Design review of a minibinder against recombination endonuclease VII

A tryptophan on one target helix is the landmark of this site on recombination endonuclease VII from Studiervirinae. Two helices of the starting 74-residue minibinder meet its ring, and the wider target surface is rich in arginine and lysine. Every structure and binding outcome here comes from computation, not experiment.

Target sequence: MRTCSRCGSTKESTEFRKINGWCISCVREDNRLRYHRNKGTDAGEAHRLSARKSWLKKAYGLTLEEYDTMFDSQKGRCAICSDIIFKHGSIESKNNVAHVDHCHDSGIVRGLLCGTCNSALGKFGDKVAVLRAAIAYLEKYNV

Starting binder sequence: DSEEILEQIEEVAEEFDDYVDEGEEVTEDFLERSKNLLAAYAPHIPNTALNLFGMAIAGDIDSDEFLDRLKKLQ

A model of the two together, with the target as the first chain:
Amino acid sequence: MRTCSRCGSTKESTEFRKINGWCISCVREDNRLRYHRNKGTDAGEAHRLSARKSWLKKAYGLTLEEYDTMFDSQKGRCAICSDIIFKHGSIESKNNVAHVDHCHDSGIVRGLLCGTCNSALGKFGDKVAVLRAAIAYLEKYNV
Amino acid sequence: DSEEILEQIEEVAEEFDDYVDEGEEVTEDFLERSKNLLAAYAPHIPNTALNLFGMAIAGDIDSDEFLDRLKKLQ
């Protein structure tokens, strides 16, 4: 049993992180309050934009301009299923954000996909032969 | 193990919130560490995990939502 230095509650030691004397509940509440305090402020938006650019480059080698160009060239739709997708930072993005898809063998960014198509390619190992076998399987049953 | 990797990702999410709150630029070490942890956590769909963190960084979702969605990838 430990006592949280923020809320004063006594809890099991498993409800604490090693970082500080706060319980997990208080850490998550503090993170939520900080998120909302910074969201929509000019300074907070600038830092998020800078970090978003850095993450795009680190994760995919992509500039924000290249991301926006792909989005526009695809007319805001998934490159596979044509479902409507949204850019990061839009109001609707939390439900169907444009996922950057890249070939891990070549490092080339292929395009923007909805979450479903992005994860499906990954589960098939990005292998055309496996995808063609899946098509043939379905066609055997007039699907 | 995936529980230990998840604990480190929780620390990454808190560290990112610190960067924003203090008005500091993220470091290359932070970015590289975050990428590696996310890919290790969801090795069969690493692009999905990386895009999910991108939503958190952009402010589309908060840290709790990011972690909840990340856990569902398992």

Each variant edits the current lead, initially the starting binder. Residues belong to the binder unless marked as the target's.

The first variant combines G23A, E25K, N51Q and R69K, and ranks far lower. In the lead, N51 on helix 3 rests against target H99 and hydrogen-bonds to target Y60 and the target V100 backbone. Glutamine may be too long for that arrangement, but the variant has no reliable pose to separate the four edits.

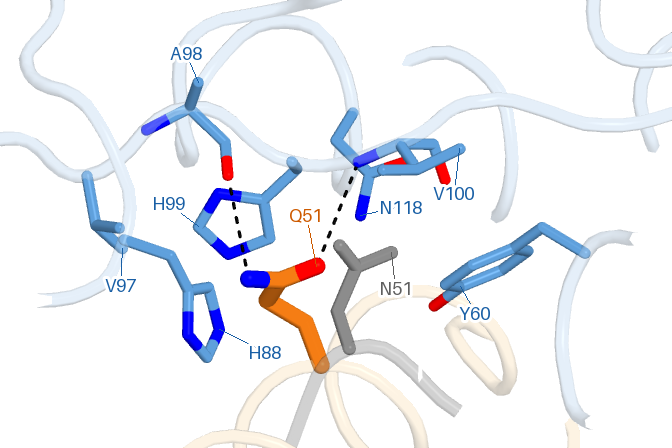
N51Q near target Y60, H99 and V100, with the old side chain gray, the new one orange and target residues blue. These views use one predicted model apiece and draw its polar contacts as dashes; the text counts only contacts that most of the models share.

With E14I, S34A, G59I and D60L, the modelled interaction gets much weaker. Isoleucine cannot keep the salt bridge from E14 to target R17, and the G59 and D60 loop, which hydrogen-bonds to target Y35, K39, G89 and S93, becomes hydrophobic. Lost polar pairing is a plausible cause, though the new pose is uncertain.

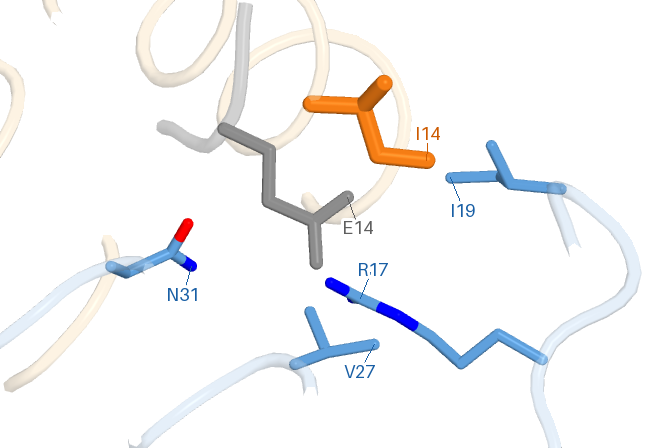
E14I overlaid on the earlier pose, near target R17 and V27.

E14D, L31I, K35E and R69E are strongly disfavored by the calculation. D14 still pairs with target R17, and I31 still meets target W55. On helix 2, however, E35 gives up lysine's contacts with target W55 and K58, while E69 loses a hydrogen bond to the target K94 backbone. Extra acid apparently cannot replace specific contacts, even on a basic surface.

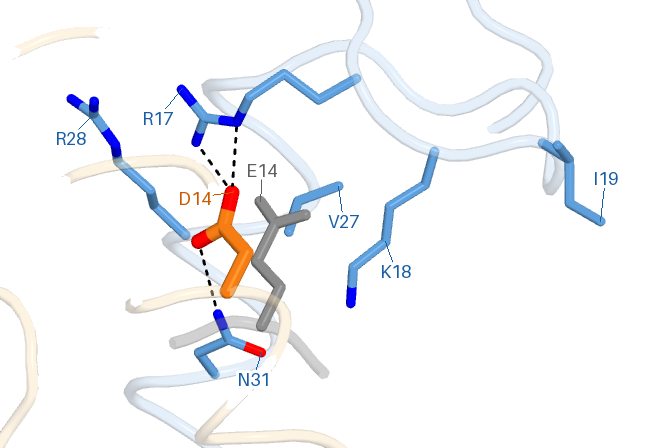
E14D beside target R17, V27 and N31.

The set D18V, D21A, I45L and D62L is predicted to destabilize the complex greatly. It removes three acids, including D18, the helix 1 partner of target R34. Poorer charge matching may contribute, but no dependable pose emerges.

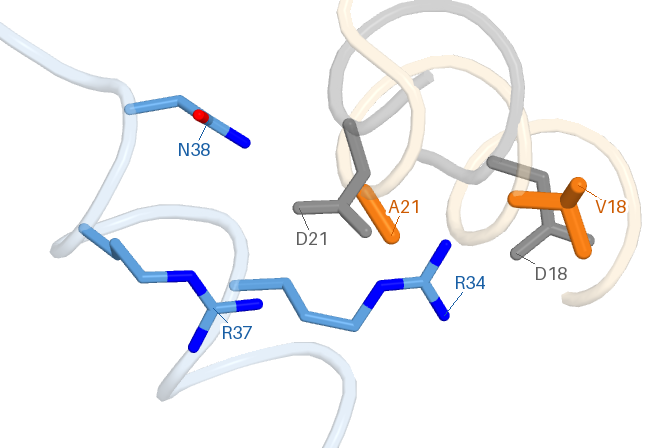
D18V and D21A overlaid on the earlier pose, near target R34, R37 and N38.

With F16Y, D17E, E25P and H44R, the modelled interaction gets stronger. D17 only grazes the target, whereas the longer E17 lies against target N31 and forms a salt bridge with target R48. In a loop, R44 gains a hydrogen bond to the target K123 backbone. Added reach may outweigh the contacts that Y16 and P25 lose with target A51 and S50, respectively. All four edits enter the current lead.

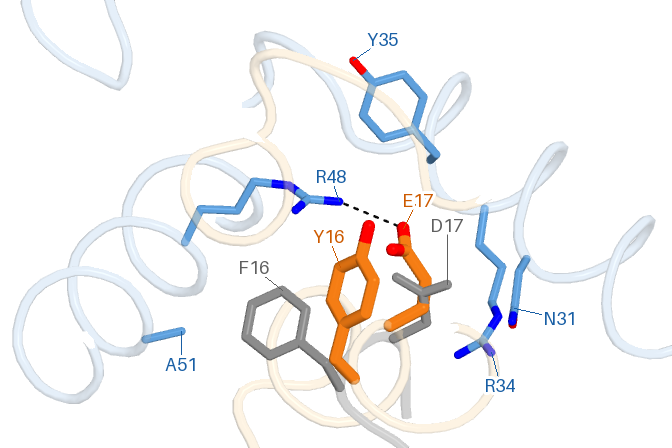
D17E and F16Y near target N31, R48 and A51.

D21E, E32R, K35E and F53H together rank far lower. E21 gains a salt bridge to target R34, and H53 stays against target W55. But the two charge reversals on helix 2 remove the E32 salt bridge to target K58 and the packing of K35 against target W55, which probably costs more.

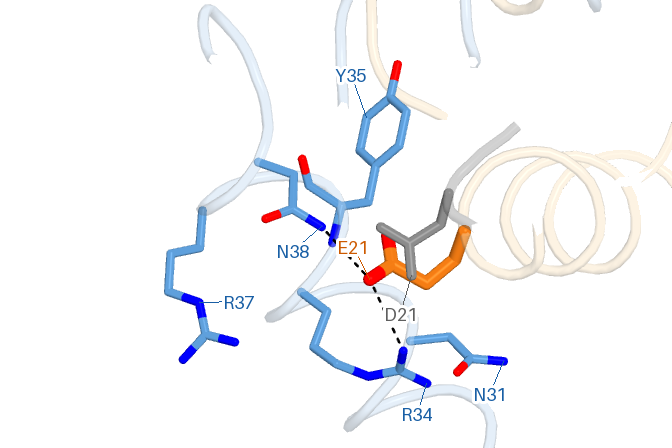
D21E beside target R34, R37 and N38.

The variant carrying E14K, G23V, L31V and D62F is computed to be highly unfavorable. In the lead, E14 pairs with target R17 and R28, so lysine could be repelled there. Valine also shortens L31, which lies against target S54, W55 and K58. Without a trustworthy pose, both explanations are tentative.

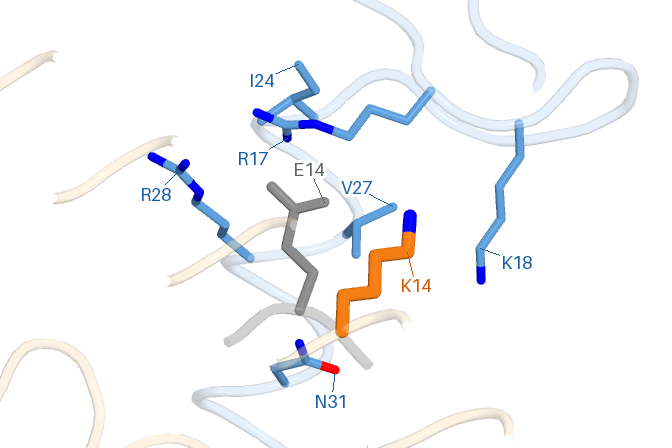
E14K overlaid on the earlier pose, near target R17 and R28.

A13L, R44Y, F53Y and G59F make the modelled interaction much weaker. The backbone of G59 approaches target Y35 and K39 closely enough to hydrogen-bond, and a phenyl ring may not fit that turn. The variant cannot be placed reliably, so crowding is only an inference.

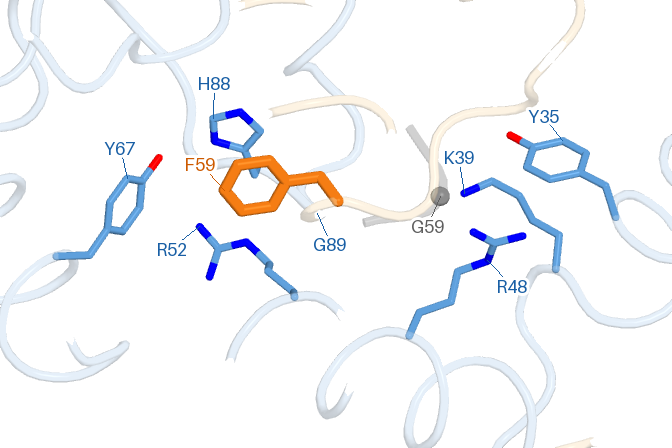
G59F overlaid on the earlier pose, near target Y35 and K39.

G54I, A58Y, I61W and L67D are heavily disfavored by the calculation. Three edits add bulk near target W55, H88 and K94, while the fourth puts a charge in place of a helix 4 leucine. Either the fit or the binder's own fold could suffer, and the pose is too uncertain to say which.

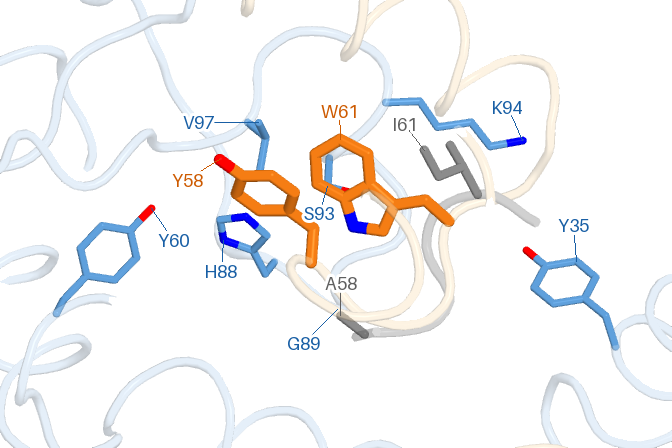
A58Y and I61W overlaid on the earlier pose, near target H88 and K94.

Combining A13I, N47A, F53L and R69M gives a design that ranks lower. Alanine removes the amide of N47 on helix 3, and its hydrogen bond to the target H102 backbone disappears, while L53 maintains contact with target W55. The salt bridges from E17 to target R48 and from E22 to target R34 also go, so the cost may be spread out.

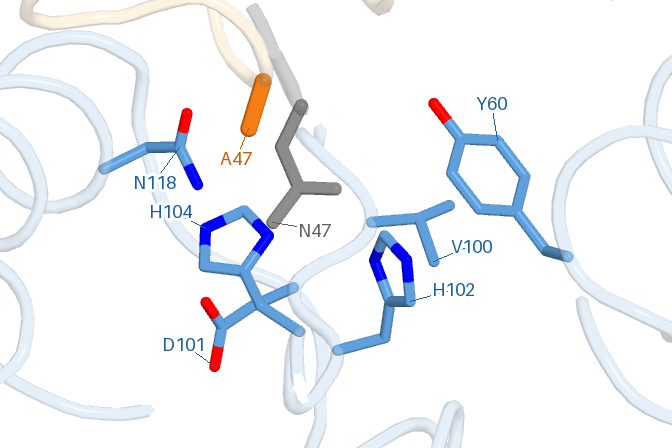
N47A near target D101, H102 and N118.

E32Q, A58L, D60I and R69Q are predicted to destabilize the complex severely. L58 reaches more of the target, adding its A51, R52 and W55, but the pose shifts. I60 loses the hydrogen bonds to target G89 and S93, and Q32 loses the salt bridge to target K58. More hydrophobic contact seems a poor trade for these polar links.

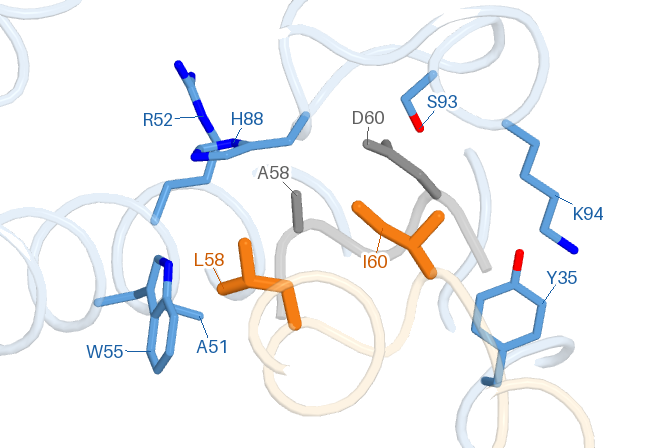
D60I and A58L near target W55, H88 and S93.

With E22L, R44F, I57M and D62N, the design ranks far lower. L22 cannot pair with target R34, and F44 drops the hydrogen bond to target K123. M57 keeps target A51 and W55 as neighbors but loses target R52 and a backbone hydrogen bond to target R48. N62 still rests on target Y35, making the other edits likelier causes.

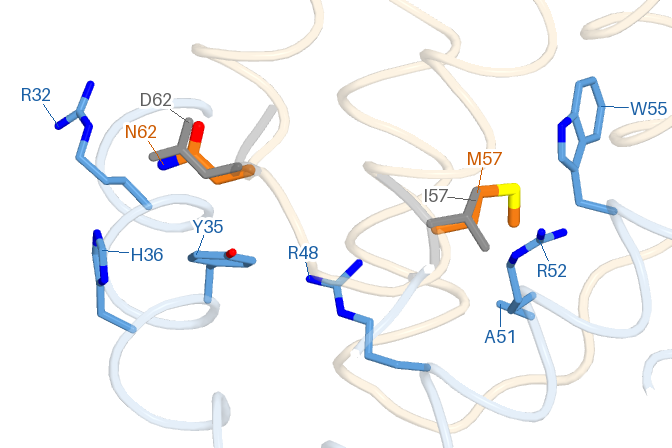
I57M and D62N near target Y35, R48, R52 and W55.

N36D, I45Q, T48S and A56L are computed to be favorable. In the loop before helix 3, Q45 exchanges isoleucine's packing for a hydrogen bond to target S119, and S48 retains the bond to target N118. An amide plausibly suits this polar patch. D36 has no stable target contact and L56 loses a backbone hydrogen bond to target R48, so the contacts explain the gain only partly. The current lead takes on all four edits.

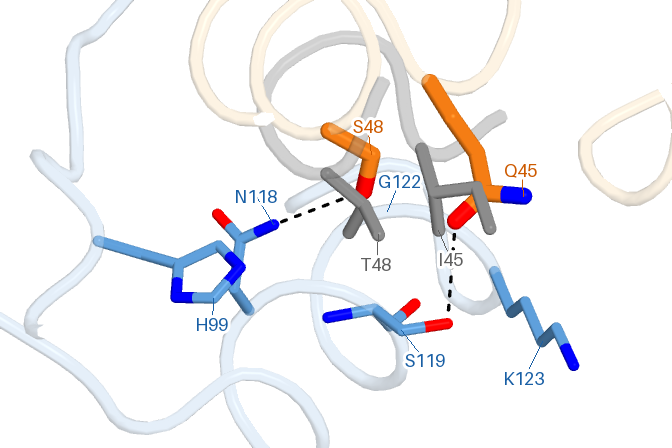
I45Q and T48S beside target N118 and S119.

After E10A, E17D, L50W and N51D, the modelled interaction gets far weaker. Helix 1 loses the salt bridges from E10 to target R17 and R28 and from E17 to target R48, again suggesting that aspartate is too short at position 17. W50 and D51 gain contacts, but L31 and K35 come off target W55, perhaps displaced by the new ring.

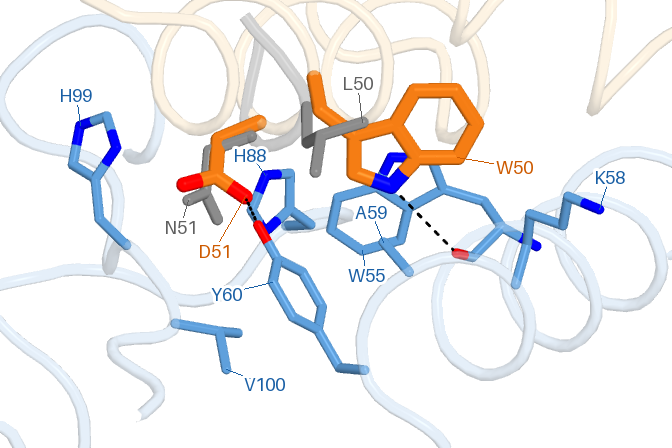
N51D and L50W near target W55, Y60 and H99.

K35Y, I57V, G59Y and E65G are strongly disfavored by the calculation. Y35 lacks lysine's hold on target W55 and K58, and Y59 lies against target H88 instead of hydrogen-bonding to target Y35 and K39. G65 loses touch with target K94. The pose shifts, possibly to accommodate the two rings.

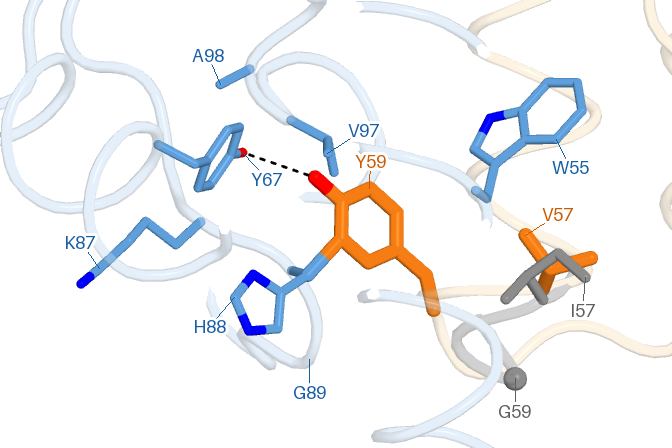
G59Y and I57V near target W55 and H88.

The combination E17L, E24K, L31S and D60E ranks much lower. L17 forfeits the salt bridge to target R48, and the small S31 loses target S54 while offering less nonpolar surface to target W55. E60 reproduces aspartate's contacts, which points tentatively to positions 17 and 31.

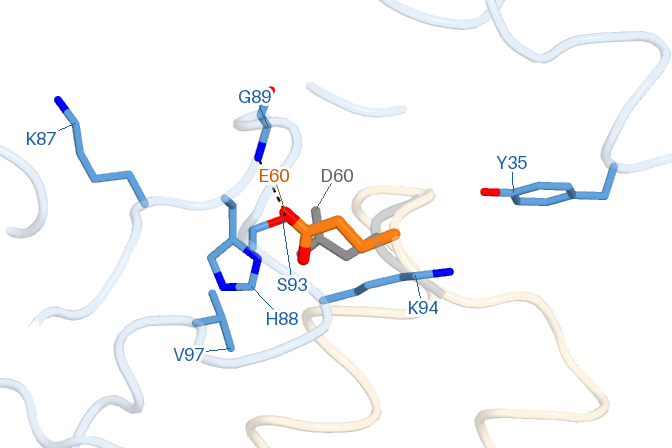
D60E beside target H88, G89, S93 and K94.

E7T, E32M, L50I and D60E are computed to be unfavorable. I50 and E60 keep their predecessors' partners, and position 7 remains peripheral. M32 touches target K58 but cannot pair with its charge, a likely cost alongside the lost backbone hydrogen bond from N51 to target Y60.

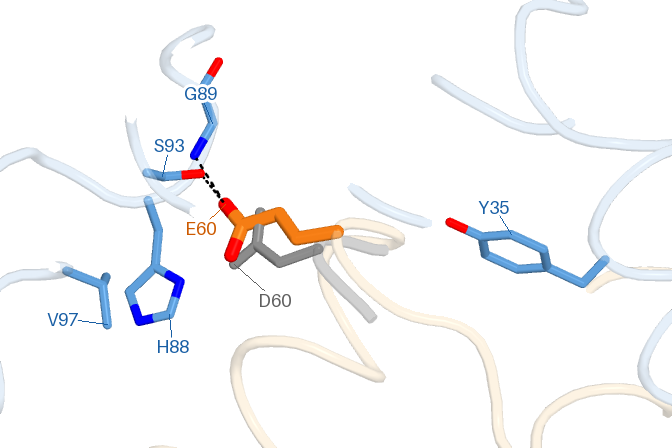
D60E near target Y35, H88 and S93.

E24K, K35P, R44E and E65A are predicted to destabilize the complex substantially. P35 still meets target W55 but loses target K58 and A59, and proline may also distort helix 2. A65 no longer reaches target K94, while position 44 only brushes target G122 before and after.

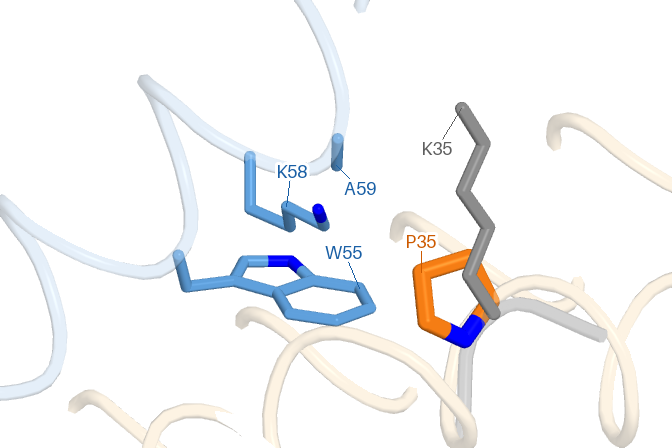
K35P beside target W55, K58 and A59.

The best design overall carries F16Y, D17E, E25P, N36D, H44R, I45Q, T48S and A56L. It ranks far higher than the start, and its interface is predicted with confidence.

Final binder sequence: DSEEILEQIEEVAEEYEDYVDEGEPVTEDFLERSKDLLAAYAPRQPNSALNLFGMLIAGDIDSDEFLDRLKKLQ

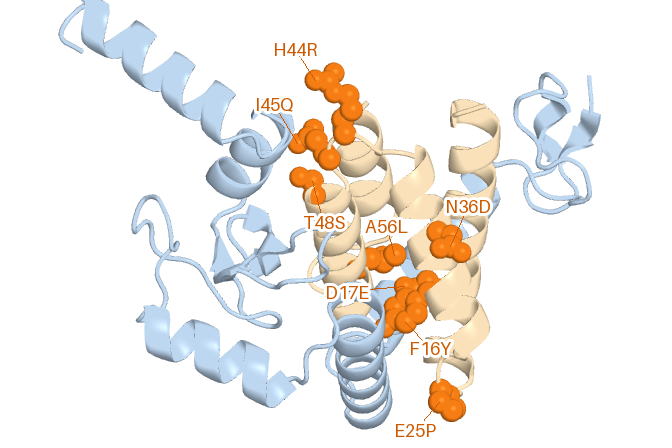
The final complex, with the target pale blue, the binder pale orange and side chains that differ from the start as orange spheres.

Because edits always come in groups, preferences at single positions are inferences. The predictions favor surrounding target W55 with L31, L38, L50, F53 and the long side chain of K35. Around that core they favor acids that reach the target's basic residues: E10 for target R17 and R28, E17 for target R48, D18 for target R34, and E28 and E32 for target K58. Neutral polar side chains at Q45, N47, S48 and N51 suit the patch around target V100, H102, N118 and S119, while G59 and D60 supply a compact, hydrogen-bonding loop.

Every variant that replaces L31, E32, K35, N51, G59 or D60 ranks lower. The predictions therefore favor keeping those residues and avoiding bulk at G59, proline within helix 2, and hydrophobic or positive replacements for the paired acids.